The target is a bacterial DUF6883 domain-containing protein.

Target sequence: MKLPHADRLEVPQVKVVQYLLSSTHRAGRGKAGFFSAFGFQVSAWEALADALRQQARDNAVTLLENTPFGTRYIIEGPLVAQNGRQLQVRTVWFIDEGGQAPRLVTAYPLKRRTP

Starting nanobody, numbered sequentially along the chain: QVQLVESGGGVVQPGRSLRLSCAASGFDFDDYIMGWYRQAPGKQRELVASIWTVDGSTNYADSVKGRFTISRDNSKNTMYLQMNSLKPEDTAVYYCATMDLFNVFRPANFHWGQGTQVTVSS

A model of the two together, with the target as the first chain:
Amino acid sequence: MKLPHADRLEVPQVKVVQYLLSSTHRAGRGKAGFFSAFGFQVSAWEALADALRQQARDNAVTLLENTPFGTRYIIEGPLVAQNGRQLQVRTVWFIDEGGQAPRLVTAYPLKRRTP
Amino acid sequence: QVQLVESGGGVVQPGRSLRLSCAASGFDFDDYIMGWYRQAPGKQRELVASIWTVDGSTNYADSVKGRFTISRDNSKNTMYLQMNSLKPEDTAVYYCATMDLFNVFRPANFHWGQGTQVTVSS
């Protein structure tokens, strides 16, 4: 199953800038180091936002959960960095009840597979 | 630990306005979905409006678009629903609700208020 309405993905700037790429956000700073190591920067936050949208379009829904406010979707798969490297990530999206636009909740790297 | 307290309900004539408030405590007012549900007698509870606390993006049920406005004041940890041009069909118990979507390793954590009655009648 693919994420519904994948042509309308919303990635709030504040989520990218103040959480995913923030070196000072308590819950986000581990993620910021990871994304910044792959070349994503606050000054061009749109590059990470676009990569997150593409990851959600290119990969199947791993899990969904219905809630009173809408449906939460979890998508696991590669995110393509600006230098072409692929990073395994989990993205979390939410479609409001009665809505037609998935909105980014959070994203984080999956553990590297090492034999 | 999350507590939601609604206020502002009452009895009003059609065409009038009310403003509902939801005072929230027990969580950071940063990355939640908050909203209003309503339940009329004999009907199922329906989503009226929601707001993402992180950036203020809103969603409205079609039946209230253009008449109702959801907003928030983070300094007071309070969410509001401004209800204009009220109709008898808006008569219901209105519930404040919130949900934390952050912890993906657990089911989404969801909380309801006690409800406040809104009655629109001539």
């Amino acid at each position: 199953m693919k994420l519904p309405h994948a042509d309308r993905l919303e990635v709030p700037q504040v989520k990218v800038v103040q959480y995913l790429l923030s070196s000072t956000h308590r819950a986000g700073r581990g993620k910021a180091g990871f994304f910044s190591a792959f070349g994503f920067q606050v000054s061009a936050w749109e590059a990470l936002a676009d990569a997150l949208r593409q990851q959600a379009r290119d990969n199947a829904v791993t899990l969904l959960e219905n809630t009173p406010f809408g449906t939460r979707y979890i998508i696991e798969g590669p995110l393509v960095a600006q230098n072409g490297r692929q990073l395994q990530v989990r993205t979390v999206w939410f479609i409001d009840e009665g809505g037609q636009a998935p909105r980014l909740v959070t994203a984080y790297p999956l553990k590297r597979r090492t034999p | 630990q999350v507590q939601l307290v609604e206020s502002g309900g009452g009895v009003v004539q059609p065409g009038r306005s009310l403003r509902l408030s939801c005072a929230a405590s027990g969580f950071d007012f940063d990355d939640y979905i908050m909203g209003w549900y309503r339940q009329a007698p004999g009907k199922q509870r329906e989503l009226v409006a929601s707001i993402w606390t992180v950036d203020g993006s809103t969603n409205y049920a079609d039946s209230v678009k253009g008449r109702f406005t959801i907003s928030r004041d983070n300094s007071k940890n309070t969410m509001y629903l401004q209800m204009n041009s009220l109709k008898p069909e808006d008569t219901a118990v209105y519930y404040c609700a919130t949900m934390d979507l952050f912890n993906v390793f657990r089911p989404a954590n969801f909380h309801w208020g006690q409800g406040t009655q809104v009655t629109v009648s001539s």

Nothing here is measured: all structures and effects on binding are computed predictions.

## Trial 1: Met34→Trp

Predicted binding after Met34→Trp remains comparable to that of the starting design, our first reference. Either side chain at this CDR1 position only grazes target Phe69, so the extra bulk appears to add little. The mutation is not kept.

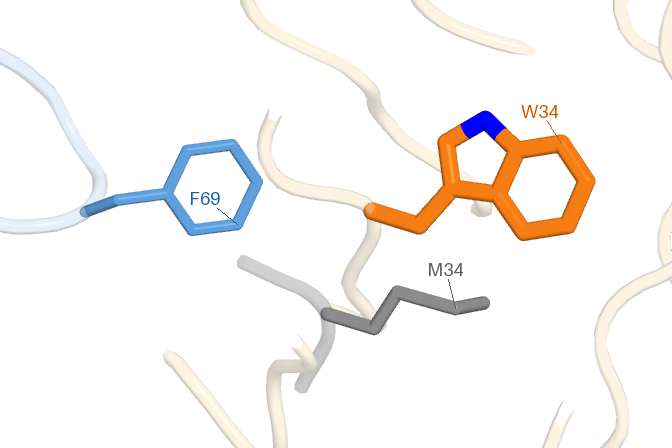
Met34→Trp near target Phe69, with the old side chain in gray, the new one in orange and the target in blue. The close-ups each come from a single predicted structure, whose polar contacts are dashed; some don't hold up in repeat predictions, and the text doesn't count them.

## Trial 2: Leu101→Phe

Given Leu101→Phe, the binder is expected to bind the target about as well as before. This CDR3 residue keeps its backbone hydrogen bond to target Arg72 and its contact with Val105, but trades packing against Phe94 for packing against Arg72. The exchange seems roughly even, and leucine stays.

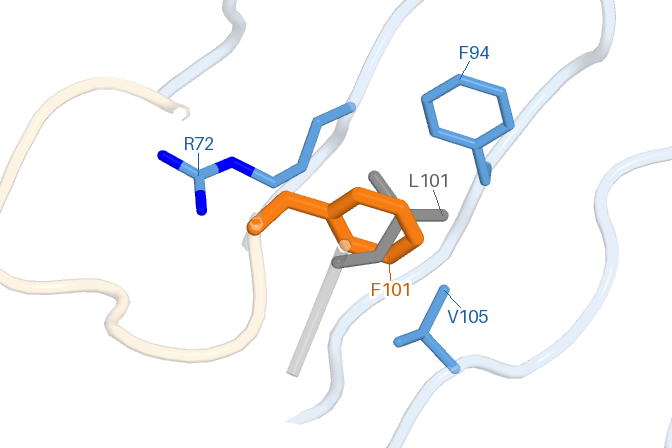
Leu101→Phe with target Arg72, Phe94 and Val105.

## Trial 3: Asn59→Ala

With Asn59→Ala included, the binder is expected to underperform the reference. Asn59 in CDR2 rests against target Asp96. Losing that contact may be the cost, but the modelled alanine complex is too uncertain to tell. Asparagine is retained.

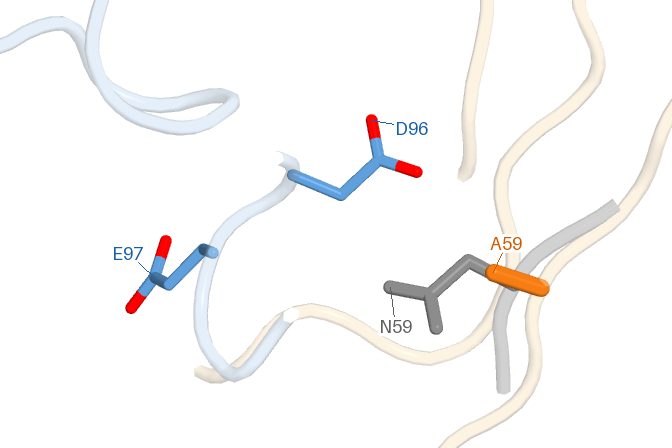
Asn59→Ala with target Asp96 and Glu97.

## Trial 4: Phe110→Val

After Phe110→Val, predicted binding improves. The CDR3 phenylalanine lies against target Pro68 and Phe69, whereas valine reaches only Pro68. Elsewhere, binder Tyr37 loses its hold on target Phe69, while hydrogen bonds form from binder Trp52 to target Asp96 and from the backbone of binder Asn103 to target Arg72. A smaller side chain may let the binder settle more favorably around this target loop. This variant becomes the reference.

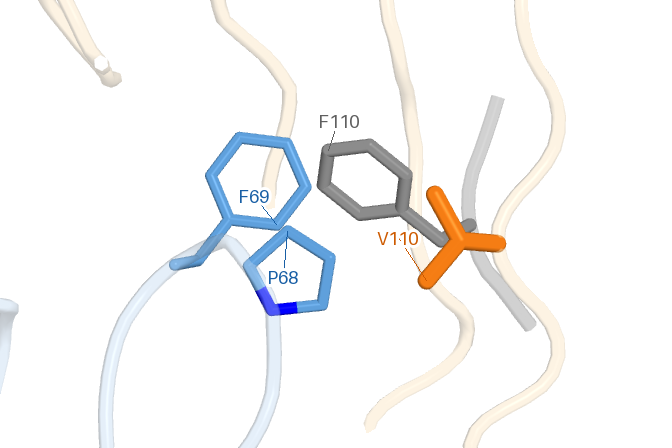
Phe110→Val with target Pro68 and Phe69.

## Trial 5: Ile33→Val + Trp52→Ser

If the binder is given Ile33→Val + Trp52→Ser, it is predicted to bind worse. Valine preserves the CDR1 contact with target Phe69. In CDR2, Trp52 covers target Phe94, Arg103 and Val105 and hydrogen-bonds to Asp96, while serine merely brushes Arg103. The missing ring is the probable cause, though the pair does not isolate it. Neither mutation is kept.

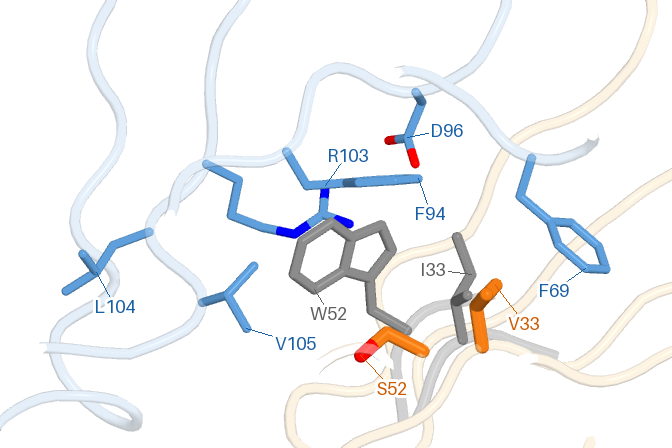
Ile33→Val + Trp52→Ser with target Phe69, Phe94, Asp96, Arg103 and Val105.

## Trial 6: Ser50→Asp + Asp55→Phe

Carrying Ser50→Asp + Asp55→Phe, both in CDR2, the binder is predicted to trail the reference. Ser50 sits against target Phe69, and aspartate there brings a negative charge close to target Asp96. Phe55 turns a marginal contact into packing with target Val14, Lys15, Gln18 and Tyr19. Charge repulsion may outweigh that gain, especially as binder Trp52 and Asn59 lose their hydrogen bonds to the acidic patch. The pair is dropped.

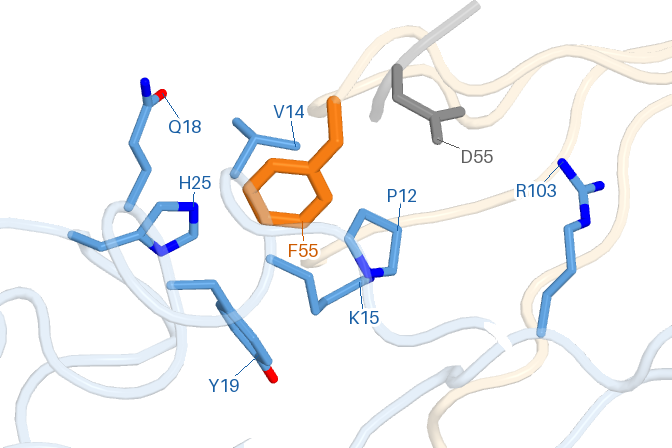
Asp55→Phe with target Val14, Lys15, Gln18, Tyr19 and Arg103.

## Trial 7: Asp30→Met + Met99→Phe

Modelled binding after Asp30→Met + Met99→Phe deteriorates. Position 30 in CDR1 makes no lasting contact in either form. In CDR3, Phe99 keeps methionine's contacts with target Thr67, Phe69 and Phe94 and adds Arg72, which loses its hydrogen bond to the backbone of binder Arg106. A rigid ring may fit less well than flexible methionine, but either mutation could be responsible. The reference stands.

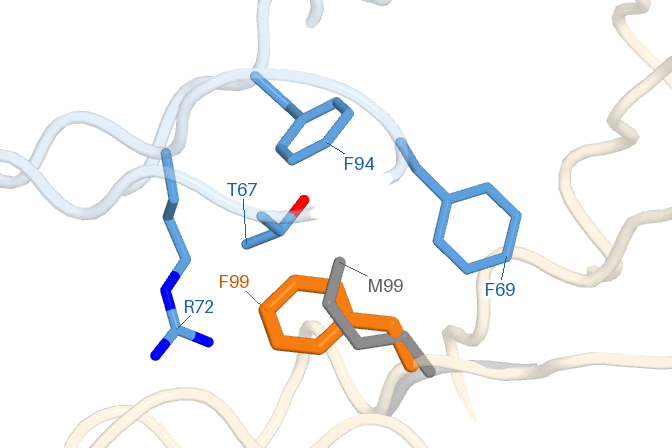
Met99→Phe with target Thr67, Phe69, Arg72 and Phe94.

## Trial 8: Phe29→Ser

Given Phe29→Ser, the binder is predicted to bind the target better. Neither residue at this CDR1 position engages the target consistently, and some CDR3 contacts disappear, so the interface does not explain the gain. An effect on loop shape is possible. Ser29 joins Val110 in the reference.

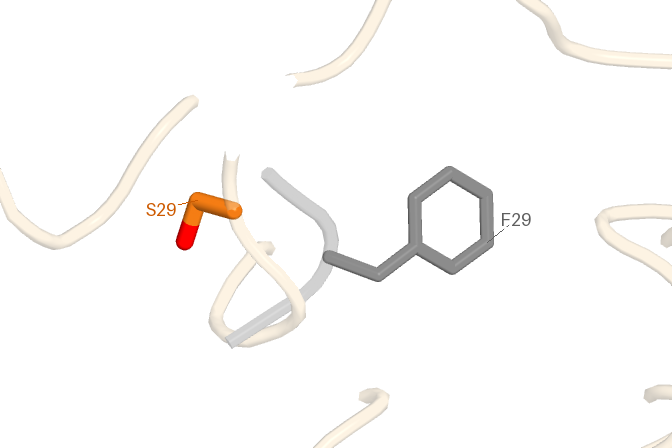
Phe29→Ser, with no target residue near enough to draw.

## Trial 9: Ala97→Trp

With Ala97→Trp included, the binder is expected to underperform the reference. Both residues meet target Phe69 from the base of CDR3, but with tryptophan the binder shifts position. New contacts form, yet binder Asp31 loses its salt bridge to target Lys15, and binder Ile33 leaves target Phe69. There seems to be too little room for the large ring, and alanine stays.

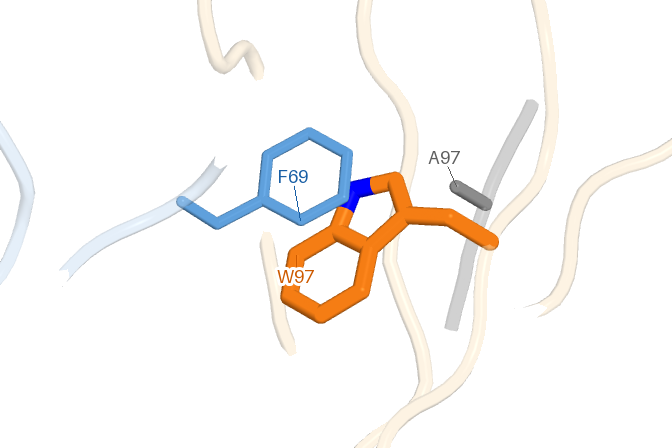
Ala97→Trp with target Phe69.

## Trial 10: Phe105→Tyr

Predicted binding after Phe105→Tyr remains comparable. Both CDR3 rings lie against target Arg90 and Tyr108, and tyrosine adds a hydrogen bond to Arg90. That bond may do little more than replace one to water. The reference is unchanged.

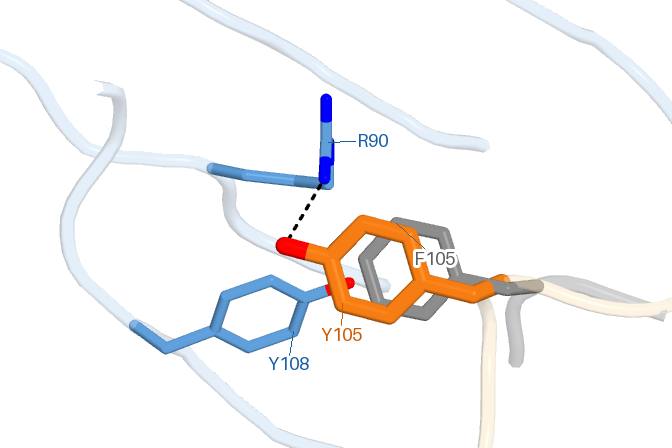
Phe105→Tyr with target Arg90 and Tyr108.

## Trial 11: Trp52→Gln + Thr98→Leu

If the binder receives Trp52→Gln + Thr98→Leu, it is expected to bind worse. Glutamine only skims target Phe94, Asp96 and Arg103, all of which tryptophan engages. Position 98 in CDR3 stays at the fringe of target Phe69. This again suggests a need for the broad ring, although Leu98 may contribute. Both are set aside.

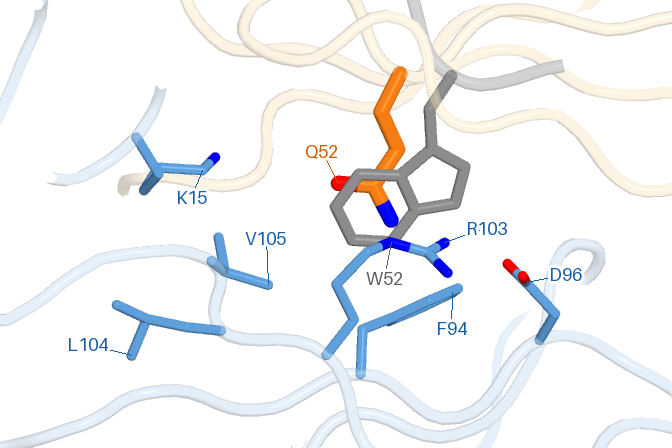
Trp52→Gln with target Lys15, Phe94, Asp96 and Arg103.

## Trial 12: Thr53→Leu + Phe102→Ser

With Thr53→Leu + Phe102→Ser, the binder is predicted to outbind the reference. Position 53 in CDR2 has no persistent target contact before or after. In CDR3, Phe102 leans on target Ala27, while serine sits loosely near Arg72, Val105 and Thr106. The backbones of binder Asp100 and Leu101 gain hydrogen bonds to target Arg72, and Leu101 regains target Phe94. Removing the ring may help CDR3 seat itself, but neither mutation can be credited alone. Both enter the reference.

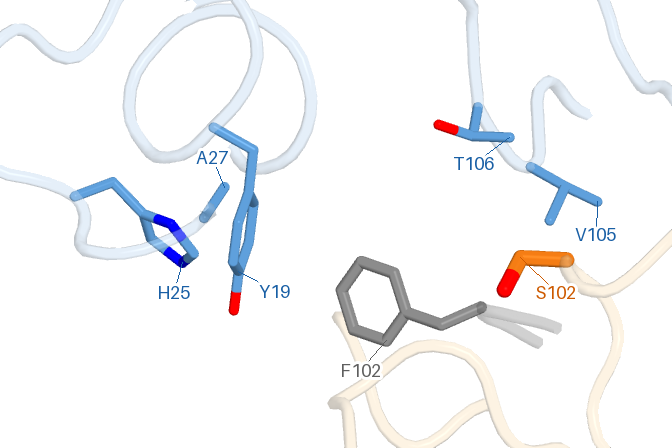
Phe102→Ser with target Ala27, Val105 and Thr106.

## Trial 13: Met99→Gly

Computed binding after Met99→Gly deteriorates sharply. Methionine spans target Thr67, Phe69 and Phe94, whereas glycine scarcely reaches Phe69. Deleting the side chain probably leaves a hydrophobic gap and loosens CDR3, where Asp100 loses its backbone bond to target Arg72. Methionine stays.

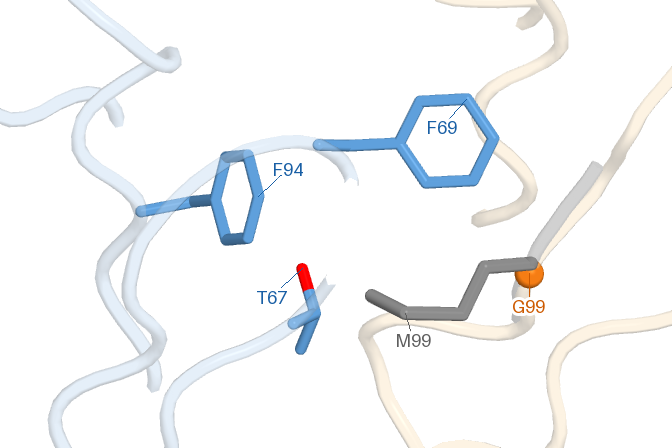
Met99→Gly with target Thr67, Phe69 and Phe94.

## Trial 14: Leu101→Val

Given Leu101→Val, the binder is predicted to bind far worse. Valine retains the backbone bond to target Arg72 and the packing with Phe94 and Val105, so the contacts do not account for the drop. Perhaps a short, beta-branched residue fills the space less well than leucine or phenylalanine. Leucine is retained.

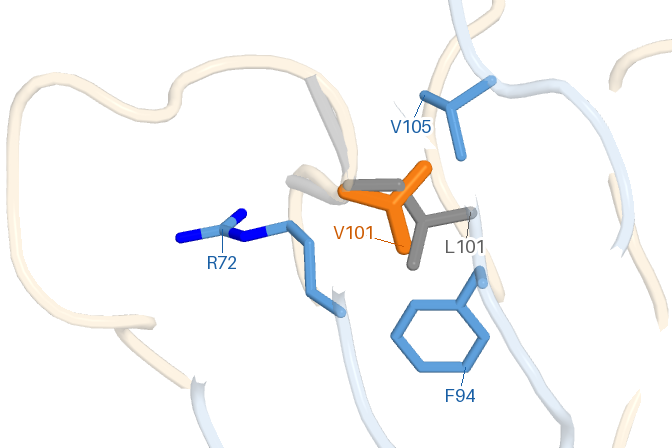
Leu101→Val with target Arg72, Phe94 and Val105.

## Trial 15: Ile33→Leu

With Ile33→Leu included, the binder is expected to fall behind the reference. Leucine keeps the contact with target Phe69 and adds Phe94, while binder Tyr37 and Val110 also close in on Phe69. These added contacts leave the decline unexplained, and show that touching more need not mean fitting better. Isoleucine stays.

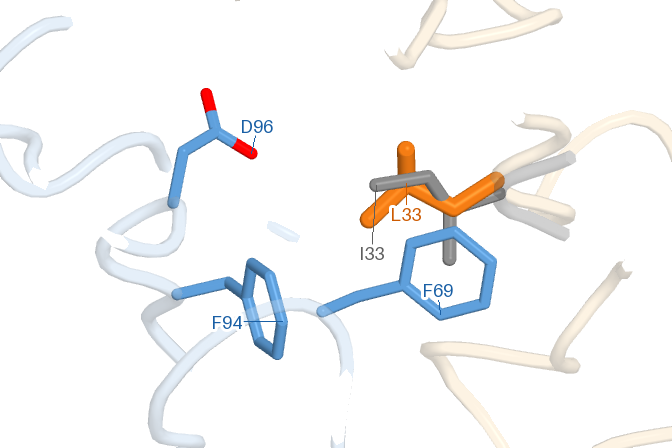
Ile33→Leu with target Phe69, Phe94 and Asp96.

## Trial 16: Asp30→Gly + Gly35→Ala

After Asp30→Gly + Gly35→Ala in CDR1, predicted binding deteriorates greatly. Position 30 has no stable target partner in either model. Ala35 presses on target Phe69, which glycine hardly reaches, and binder Leu47, Ser50 and Ala97 all lose that ring. The added methyl may push Phe69 from its pocket, though Gly30 could also loosen the loop. Neither is carried forward.

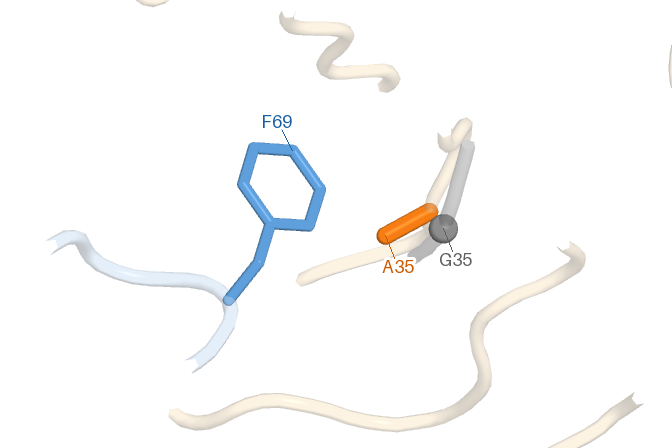
Gly35→Ala with target Phe69.

## Trial 17: Trp52→Ser + Val54→Ser

If the binder is given Trp52→Ser + Val54→Ser, it is expected to bind worse. Ser54 hydrogen-bonds to target Lys15, which valine only grazes. Ser52, however, gives up the packing with target Phe94, Arg103 and Val105 and the bond to Asp96. The new polar contact apparently cannot make up for this, and the reference stands.

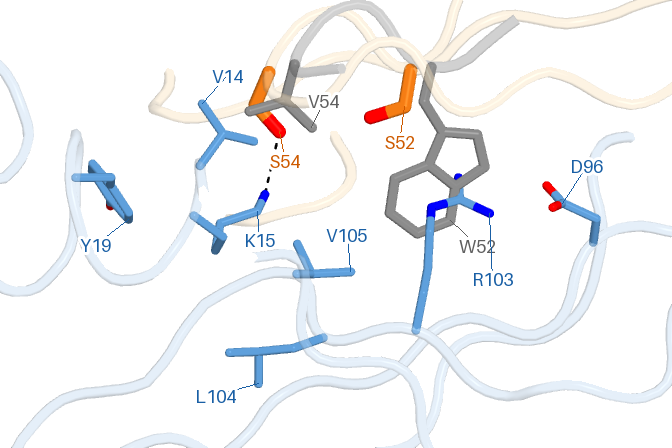
Trp52→Ser + Val54→Ser with target Val14, Lys15, Asp96, Arg103 and Val105.

## Trial 18: Phe105→Arg

With Phe105→Arg, the binder is predicted to outbind the reference. Phenylalanine now only brushes target Arg90, and arginine instead lies loosely near target Glu65 and Arg72. Binder Val54, Ser102 and Arg106 gain contacts with target Tyr19, Thr106 and Glu65, respectively. Attraction to Glu65 or a small loop adjustment may help, though the direct contacts are too faint to settle it. Arg105 enters the reference.

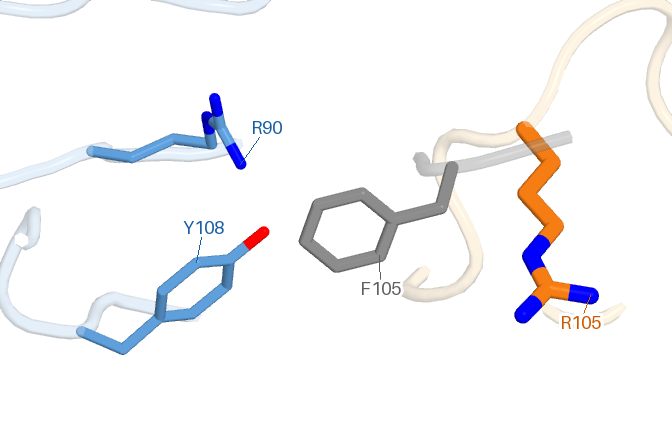
Phe105→Arg with target Arg90 and Tyr108.

## Trial 19: Trp52→Val

Modelled binding after Trp52→Val deteriorates sharply. Valine loses target Phe94, Asp96 and Val105 and hardly reaches Arg103, while binder Asp30 and Val54 let go of target Tyr19. This single mutation isolates position 52 and suggests that hydrophobicity without tryptophan's reach and hydrogen bond is not enough. Tryptophan stays.

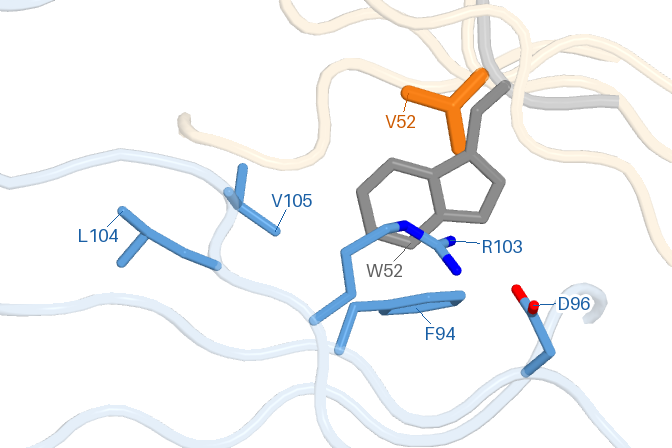
Trp52→Val with target Phe94, Asp96, Arg103 and Val105.

## What the target wants from a binder

The best design carries Phe29→Ser + Thr53→Leu + Phe102→Ser + Phe105→Arg + Phe110→Val. It is predicted to bind far better than the start, with a confidently modelled interface.

Final sequence: QVQLVESGGGVVQPGRSLRLSCAASGFDSDDYIMGWYRQAPGKQRELVASIWLVDGSTNYADSVKGRFTISRDNSKNTMYLQMNSLKPEDTAVYYCATMDLSNVRRPANVHWGQGTQVTVSS

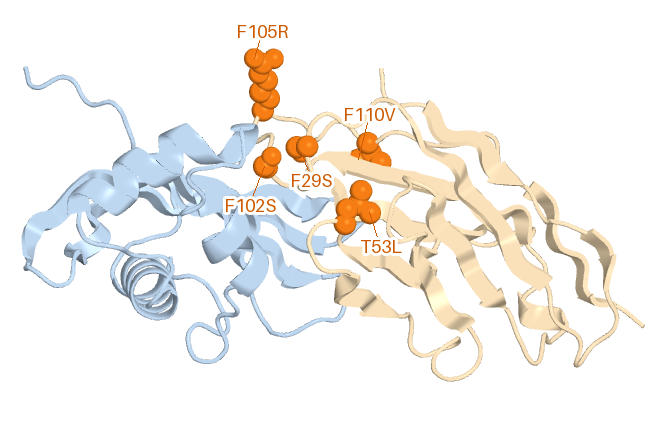
The final complex, with the target in pale blue, the binder in pale orange and side chains that differ from the start as orange spheres.

The predictions favor a snug pocket for target Phe69, lined by binder Ile33, Leu47, Ser50, Ala97 and a long, flexible Met99, with Gly35 leaving room. Beside it, binder Tyr37, Trp112 and a compact Val110 hold target Pro68.

Against target Phe94 and Val105, they favor tryptophan at binder position 52 and leucine or phenylalanine at 101. Polar contacts complete the interface: binder Asp31 and Asp55 pair with target Lys15 and Arg103, and the CDR3 backbone hydrogen-bonds to target Arg72 and Glu65. The models also prefer binder Ser29, Asn59, Arg105 and the Leu53 and Ser102 pair, for less certain reasons.

They argue against shrinking binder residues 52, 99 or 101, placing a large ring at 97, or swapping Ile33 for leucine. Added bulk at 35 and a negative charge at 50 also look unfavorable, although each appears only alongside another mutation.